# Side-chain swaps in a minibinder against a DUF4258 protein

The target is a DUF4258 domain-containing protein from Candidatus Desantisbacteria.

Target sequence: MKLHEIQALVKSGAFTIKSHSLPHRLKEGFAINDMIYAVLNGKIIEEYPDRSRVLIYASIPMLTKTILPLHVVCDYSDPEWIYSSGA

Starting binder: SLIDLFKAMADASDDKEDKKLVKKLAKAAKNDPNKMALLISIIEQFAKKDKKMKKFAKKNADDFIKAFKKYGGVFAIMGKNFIAAADDDN

Co-folded model of the target and the binder:
Amino acid sequence: MKLHEIQALVKSGAFTIKSHSLPHRLKEGFAINDMIYAVLNGKIIEEYPDRSRVLIYASIPMLTKTILPLHVVCDYSDPEWIYSSGA
Amino acid sequence: SLIDLFKAMADASDDKEDKKLVKKLAKAAKNDPNKMALLISIIEQFAKKDKKMKKFAKKNADDFIKAFKKYGGVFAIMGKNFIAAADDDN
Repeated sequence: MKLHEIQALVKSGAFTIKSHSLPHRLKEGFAINDMIYAVLNGKIIEEYPDRSRVLIYASIPMLTKTILPLHVVCDYSDPEWIYSSGA
Repeated sequence: SLIDLFKAMADASDDKEDKKLVKKLAKAAKNDPNKMALLISIIEQFAKKDKKMKKFAKKNADDFIKAFKKYGGVFAIMGKNFIAAADDDN
């Protein structure tokens, strides 16, 4: 699935965030909205067509003048699924 | 509008540089959904750092949710997440 197609689904709200460890990952300094930002502004850096997945990378500017590298796995076999992956 | 609410939230802060950053991002996010998502990420960080901006977001939560909903699409979802983050006192 092409990046712009994934981004269109996300922009319409046609997605679900799947992360069973999300409360623990929130302690790593990113929020749910940061995952949405990463899909909308990131780039596909890995493709796993045998599992219908792409890995999206984005840099999130932090107020500490550092960046937060964020990796988001998108599962497009069910277009309503997005997985969280931390730094 | 959502942009006007972000600018008003910035005006609540005592920090000159924080106000400047929010206003710069708000100008860039006008008519640009990708930059709006960036602004939301930055504003959530301010709601965690700046008590006056956090208080503004909590006081005006209904106005924010309505403005996000009017902006539409994913931003209705992001608005709910934003207010939940601002209400978190941890």

All structures and changes in binding described here come from computation, and none has been measured.

## Binder helix 3 and its neighbours

The first step is F46M/K48R, in binder helix 3. F46 rests against target loop residue L63, while K48 has no lasting partner. Computed binding drops sharply, and the variant cannot be placed reliably on the target. Losing the aromatic ring beside L63 may contribute, but the two swaps are not separated. The starting sequence remains the working design.

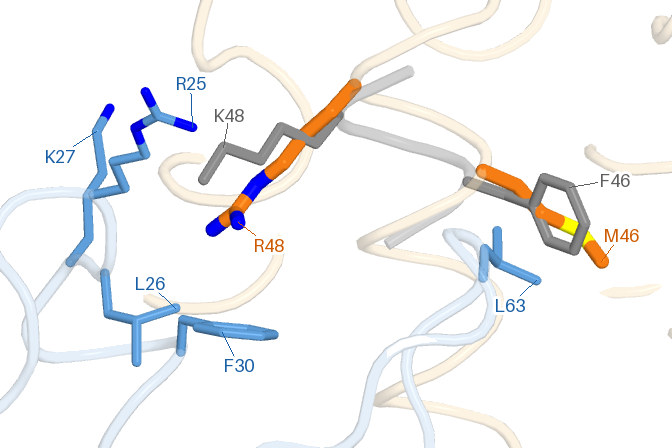
F46M/K48R near target L26, F30 and L63, with old side chains in gray, new ones in orange and target residues in blue. The close-ups each come from a single predicted structure, whose polar contacts are dashed; a bond that most other predictions lack is treated as absent in the text.

Next comes N34W/I42V/G73E. Binder N34 touches target N41 and makes a backbone hydrogen bond to it, I42 meets target P61, and the loop residue G73 grazes target K11 and S12. The combination is predicted to be strongly deleterious. No dependable pose emerges, so added bulk, lost packing and new charge all remain possible causes.

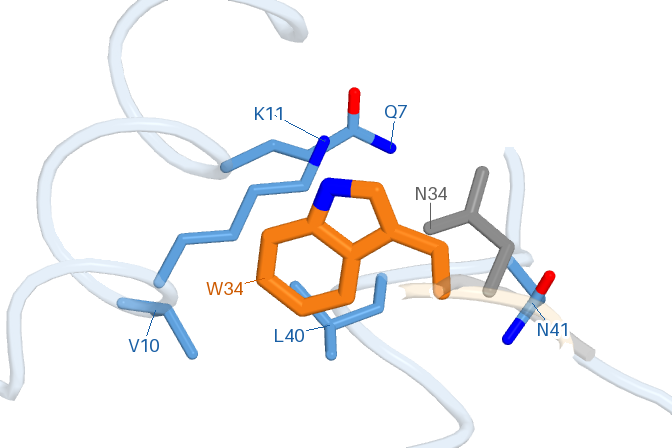
N34W, overlaid on the earlier pose, near target K11, L40 and N41.

In Q45K/K48R/A57V, only Q45 starts with steady contacts, hydrogen bonding to the backbone of target P61 and L63 and lying against M62 and L63. The modelled interaction gets stronger, and this becomes the working design. K45 forms a salt bridge with target D34 and touches F30, A31, M62 and L63; R48 brushes target L26, and V57 has no steady partner. Lysine plausibly suits a site where an acid lies beside nonpolar groups, although the gain belongs to the three swaps together.

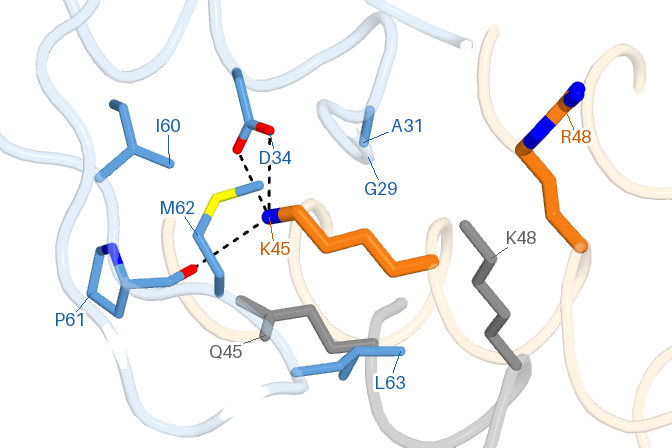
Q45K/K48R with target A31, D34 and P61 to L63.

L38I/S41H alters a leucine that lies against target Y37 and P61, and a serine that touches target N33 and hydrogen bonds to D34. The pair is expected to hurt badly, and no credible complex results. Histidine may be too large for the serine's place, or the branching of isoleucine may fit the helix poorly.

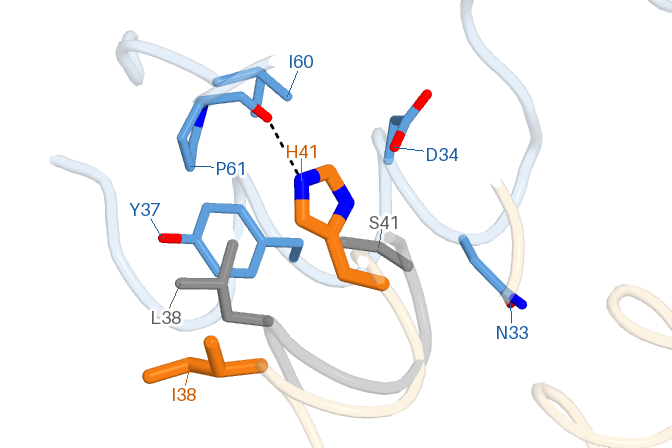
L38I/S41H beside target N33, D34, Y37 and P61.

## Around target N33, and binder helix 2

The following step is E44K/R48M/I77M. Binder E44 hydrogen bonds to the backbone of target I32 and N33 and to the N33 side chain. R48 lightly touches target L26, and I77, in helix 5, covers target G13 and F15. Computed binding falls steeply, leaving no trustworthy pose. A carboxylate is well suited to the exposed backbone NH groups at the start of a helix, so reversing the charge at position 44 is a reasonable suspect.

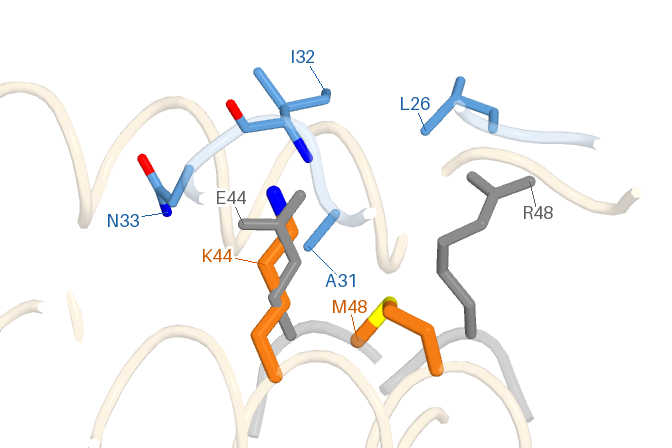
E44K and R48M, overlaid on the earlier pose, with target L26, A31, I32 and N33.

E44Q/F82W replaces the same glutamate with its amide and enlarges F82, which only skims target N33. This is predicted to be very harmful, and the binder's placement is again uncertain. Glutamine is a weaker hydrogen bond acceptor than glutamate, which may matter, as may the bulk of tryptophan.

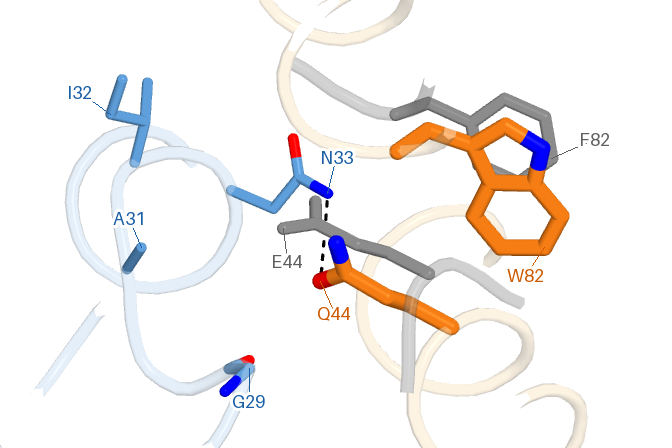
E44Q/F82W near target A31, I32 and N33.

D18L changes a residue of binder helix 2 that has no persistent contact with the target. The swap is predicted to be beneficial and joins the working design. L18 finds no steady partner either, and binder K49 loses its contact with target L63, so the contacts do not explain the gain.

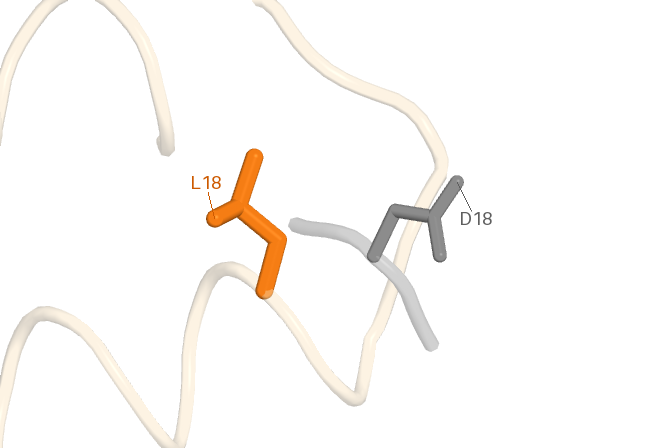
D18L, with no target residue near enough to be drawn.

In the working design, R48 now leans on target L26, while N81 touches target I32 and N33 and hydrogen bonds to the latter. With R48A/N81I, computed binding goes down. A48 no longer reaches the target, and I81 keeps both neighbours but cannot form the hydrogen bond. Either loss could outweigh a new contact between binder S41 and target D34.

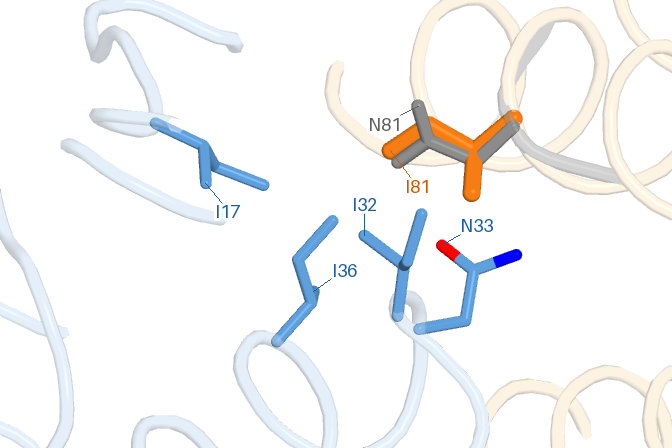
N81I among target I17, I32, N33 and I36.

L38Y/E44Q changes the leucine next to target Y37 and P61, together with the glutamate that touches target A31 and bonds to N33 and the I32 backbone. The modelled interaction becomes much weaker. Y38 keeps the leucine's partners, whereas Q44 meets target F30 and retains only the bond to N33. Binder K45 also loses target A31, and R48 loses L26. The missing backbone bond suggests that the amide is a poor substitute for the acid.

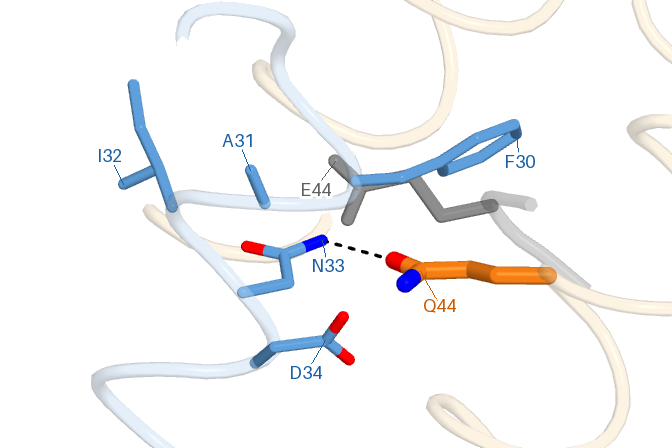
E44Q with target F30 to D34.

E44M alone exchanges that glutamate, with its bonds to target I32 and N33, for a nonpolar side chain. It is predicted to be highly deleterious. M44 lies against target F30 and N33 without hydrogen bonding, and the binder shifts, parting L38 from target P61 and K45 from target A31 and L63. Binder L21 and N34 gain contacts, evidently without compensating. The carboxylate probably anchors the pose, which fits all the substitutions made here.

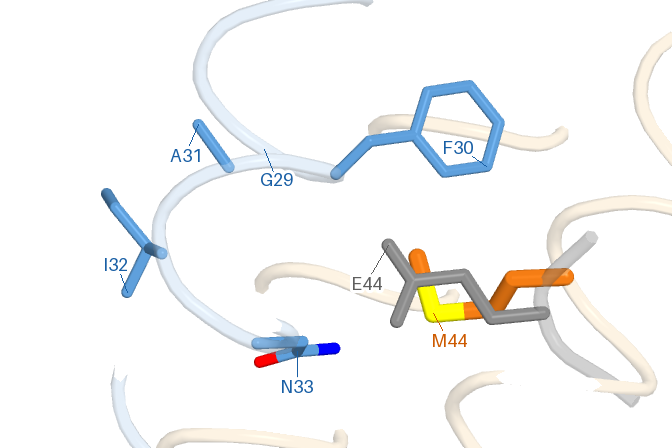
E44M beside target G29 to N33.

S41A/G73R involves a serine that now hydrogen bonds to the backbone of target N33, and a glycine in glancing contact with target K11 to G13. The step is expected to hurt. R73 gains contact with target S12, but A41 only grazes D34, Y37 and I60. Binder E44 also loses its bond to the target I32 backbone, and L38 leaves target P61. The serine hydroxyl may help seat helix 3, though its role is not isolated.

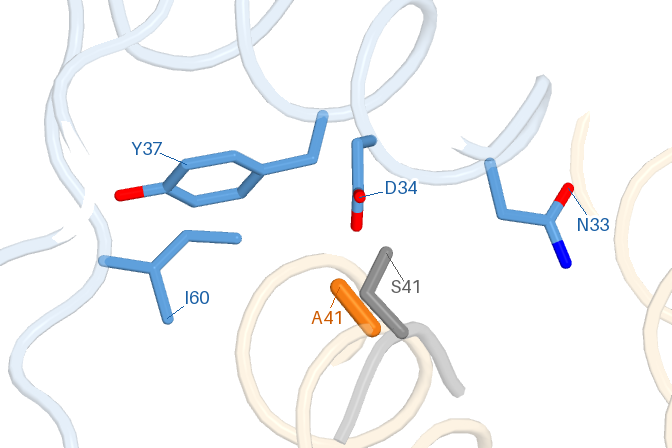
S41A with target N33, D34, Y37 and I60.

## The flanks at target L26 and N41

R48K restores the original lysine where arginine rests on target L26. Computed binding goes down markedly. K48 has no steady partner, E44 loses target A31 and the I32 backbone bond, and L38 loses target P61, although binder N34, A37 and I42 gain contacts. Arginine's reach and flat guanidinium group may steady this end of the helix. The alanine variant lost less, however, so reach alone does not account for the size of the effect.

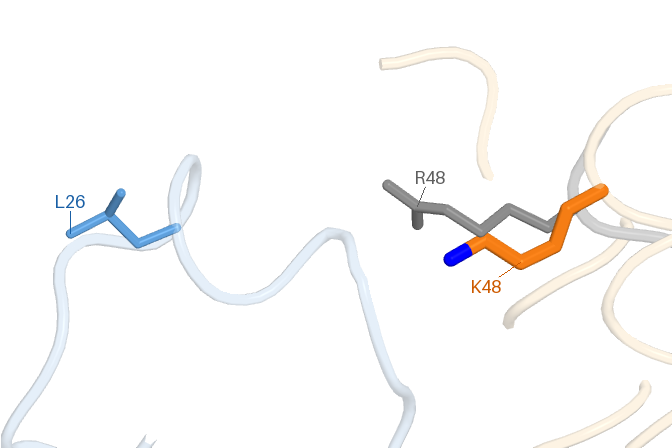
R48K next to target L26.

Toward the other end of helix 3, N34F replaces an asparagine that contacts target N41. The swap is predicted to be harmful. F34 touches target K11 and L40 as well as N41, so wider contact does not itself make a better design. This partly polar edge may prefer a small amide to a ring.

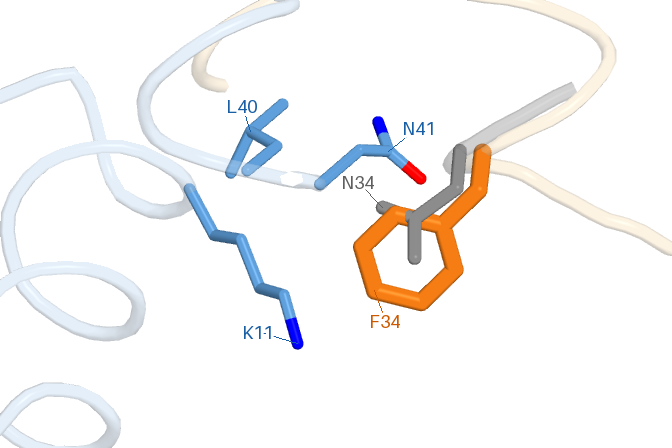
N34F with target K11, L40 and N41.

## The patch at target P61 and L63

I42F/F82V alters two marginal contacts, those of I42 with target L63 and of F82 with target N33. Computed binding goes up, and both swaps enter the working design. F42 settles against target P61 and L63, V82 remains marginal, and binder K45 gives up target M62. The larger ring probably covers the hydrophobic patch better, although a contribution from F82V cannot be excluded.

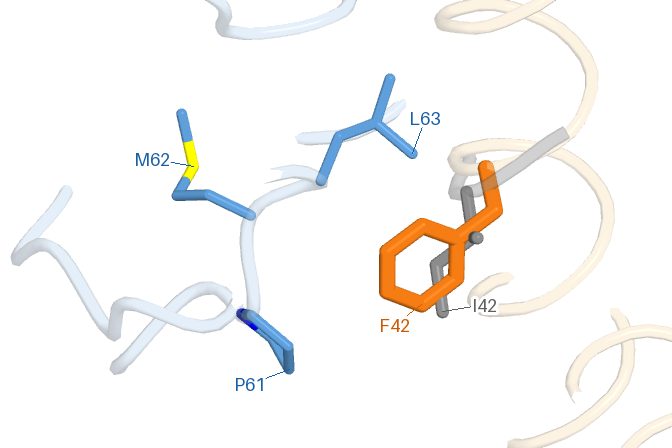
I42F beside target P61, M62 and L63.

F46M/V82Y changes the other phenylalanine on target L63 and the valine at the fringe of target N33. The modelled interaction weakens. Both new residues keep the old contacts, but binder S41 trades its bond to the target N33 backbone for one to D34, E44 loses packing against target I32, and K45 loses a bond to the target P61 backbone. A flexible methionine may brace helix 3 less well than a ring, though neither step containing F46M tests it alone.

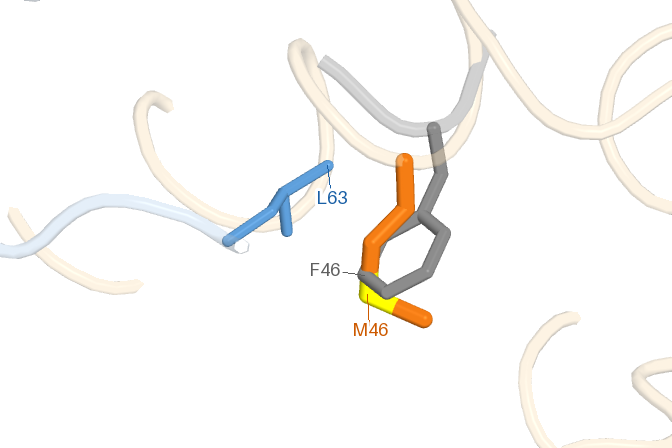
F46M next to target L63.

## The target helix from I32 to N41

N34D places an acid of similar size where asparagine meets target N41. This is predicted to be deleterious. Binder D34 only brushes target Y37 and N41; further away, binder E17 loses a salt bridge with target K65, and K45 its bond to the target P61 backbone. Taken with N34F, the result suggests a preference for a neutral polar residue here.

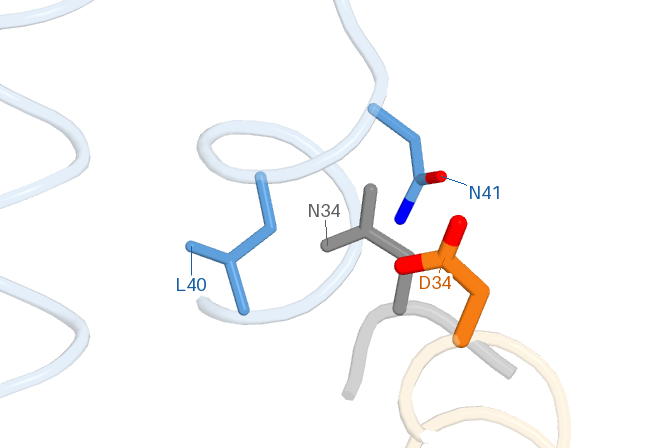
N34D near target L40 and N41.

F46N/R48Y/N81D replaces the ring on target L63, the arginine on target L26 and the amide bonded to target N33. The step is expected to hurt severely, and it yields no reliable bound arrangement. A polar group facing leucine, the loss of arginine or a partly buried acid could each be responsible.

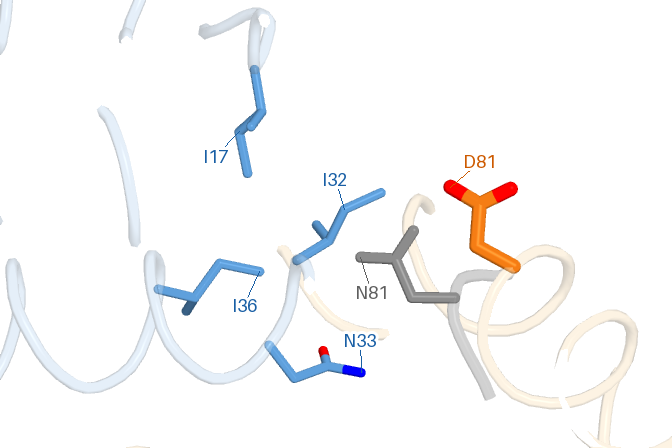
N81D among target I17, I32, N33 and I36.

In E17D/M78L/N81W, E17 starts out paired with target K65, M78 lies against target N33 and I36 with a backbone hydrogen bond to N33, and N81 touches target I32 and bonds to N33. Computed binding is greatly reduced, with no convincing pose. Tryptophan may crowd the target helix, but the shorter side chains at positions 17 and 78 could also matter.

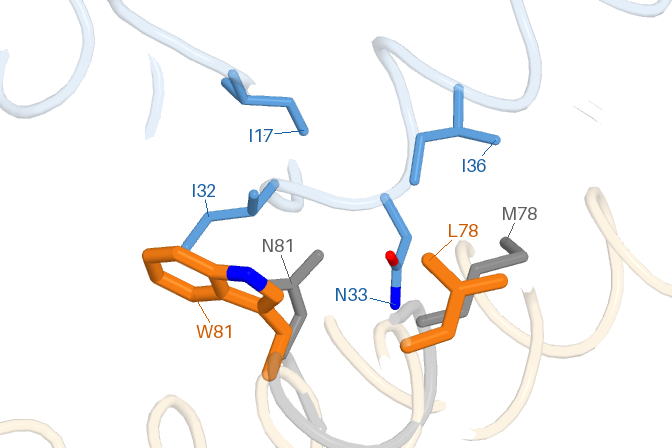
M78L and N81W, overlaid on the earlier pose, with target I17, I32, N33 and I36.

## The interface as a whole

The best design carries D18L/I42F/Q45K/K48R/A57V/F82V. It is predicted to bind far better than the starting sequence, and its interface is modelled with confidence.

Final binder: SLIDLFKAMADASDDKELKKLVKKLAKAAKNDPNKMALLISFIEKFARKDKKMKKFVKKNADDFIKAFKKYGGVFAIMGKNVIAAADDDN

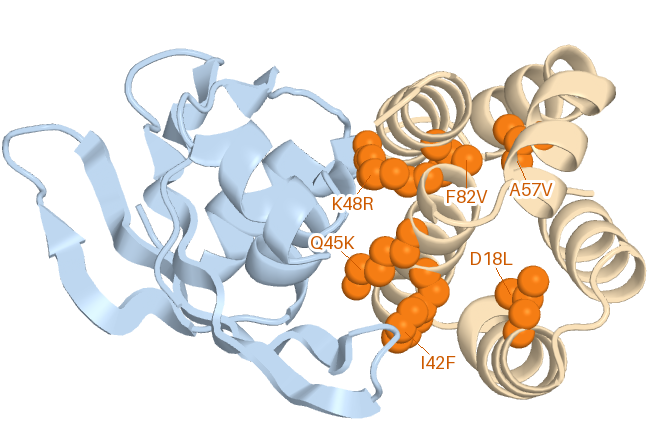
The final complex, with the target in pale blue, the binder in pale orange and side chains that differ from the start as orange spheres.

The predictions favor a binder with a polar centre facing target I32, N33 and D34. Glutamate at position 44 has the clearest support, accompanied by a small hydroxyl at 41, an amide at 81 and a lysine at 45 that pairs with target D34. Around this centre, they favor leucine at 38 and phenylalanines at 42 and 46 over target Y37, P61 and L63, arginine at 48 against target L26, and asparagine at 34 against target N41. Among these positions, only 34, 44 and 48 are tested by single swaps. Binder V74, I77 and M78 provide a second nonpolar surface near target F15 and I36, and E17 pairs with target K65, although their individual contributions are untested. Leucine at 18 is favored for reasons the contacts do not reveal.

The predictions argue against removing the acid at 44, returning to lysine at 48, or placing a ring or an acid at 34. With less certainty, because the swaps come in groups, they also disfavor bulky residues at 41 and 81 and the loss of the aromatic ring at 46.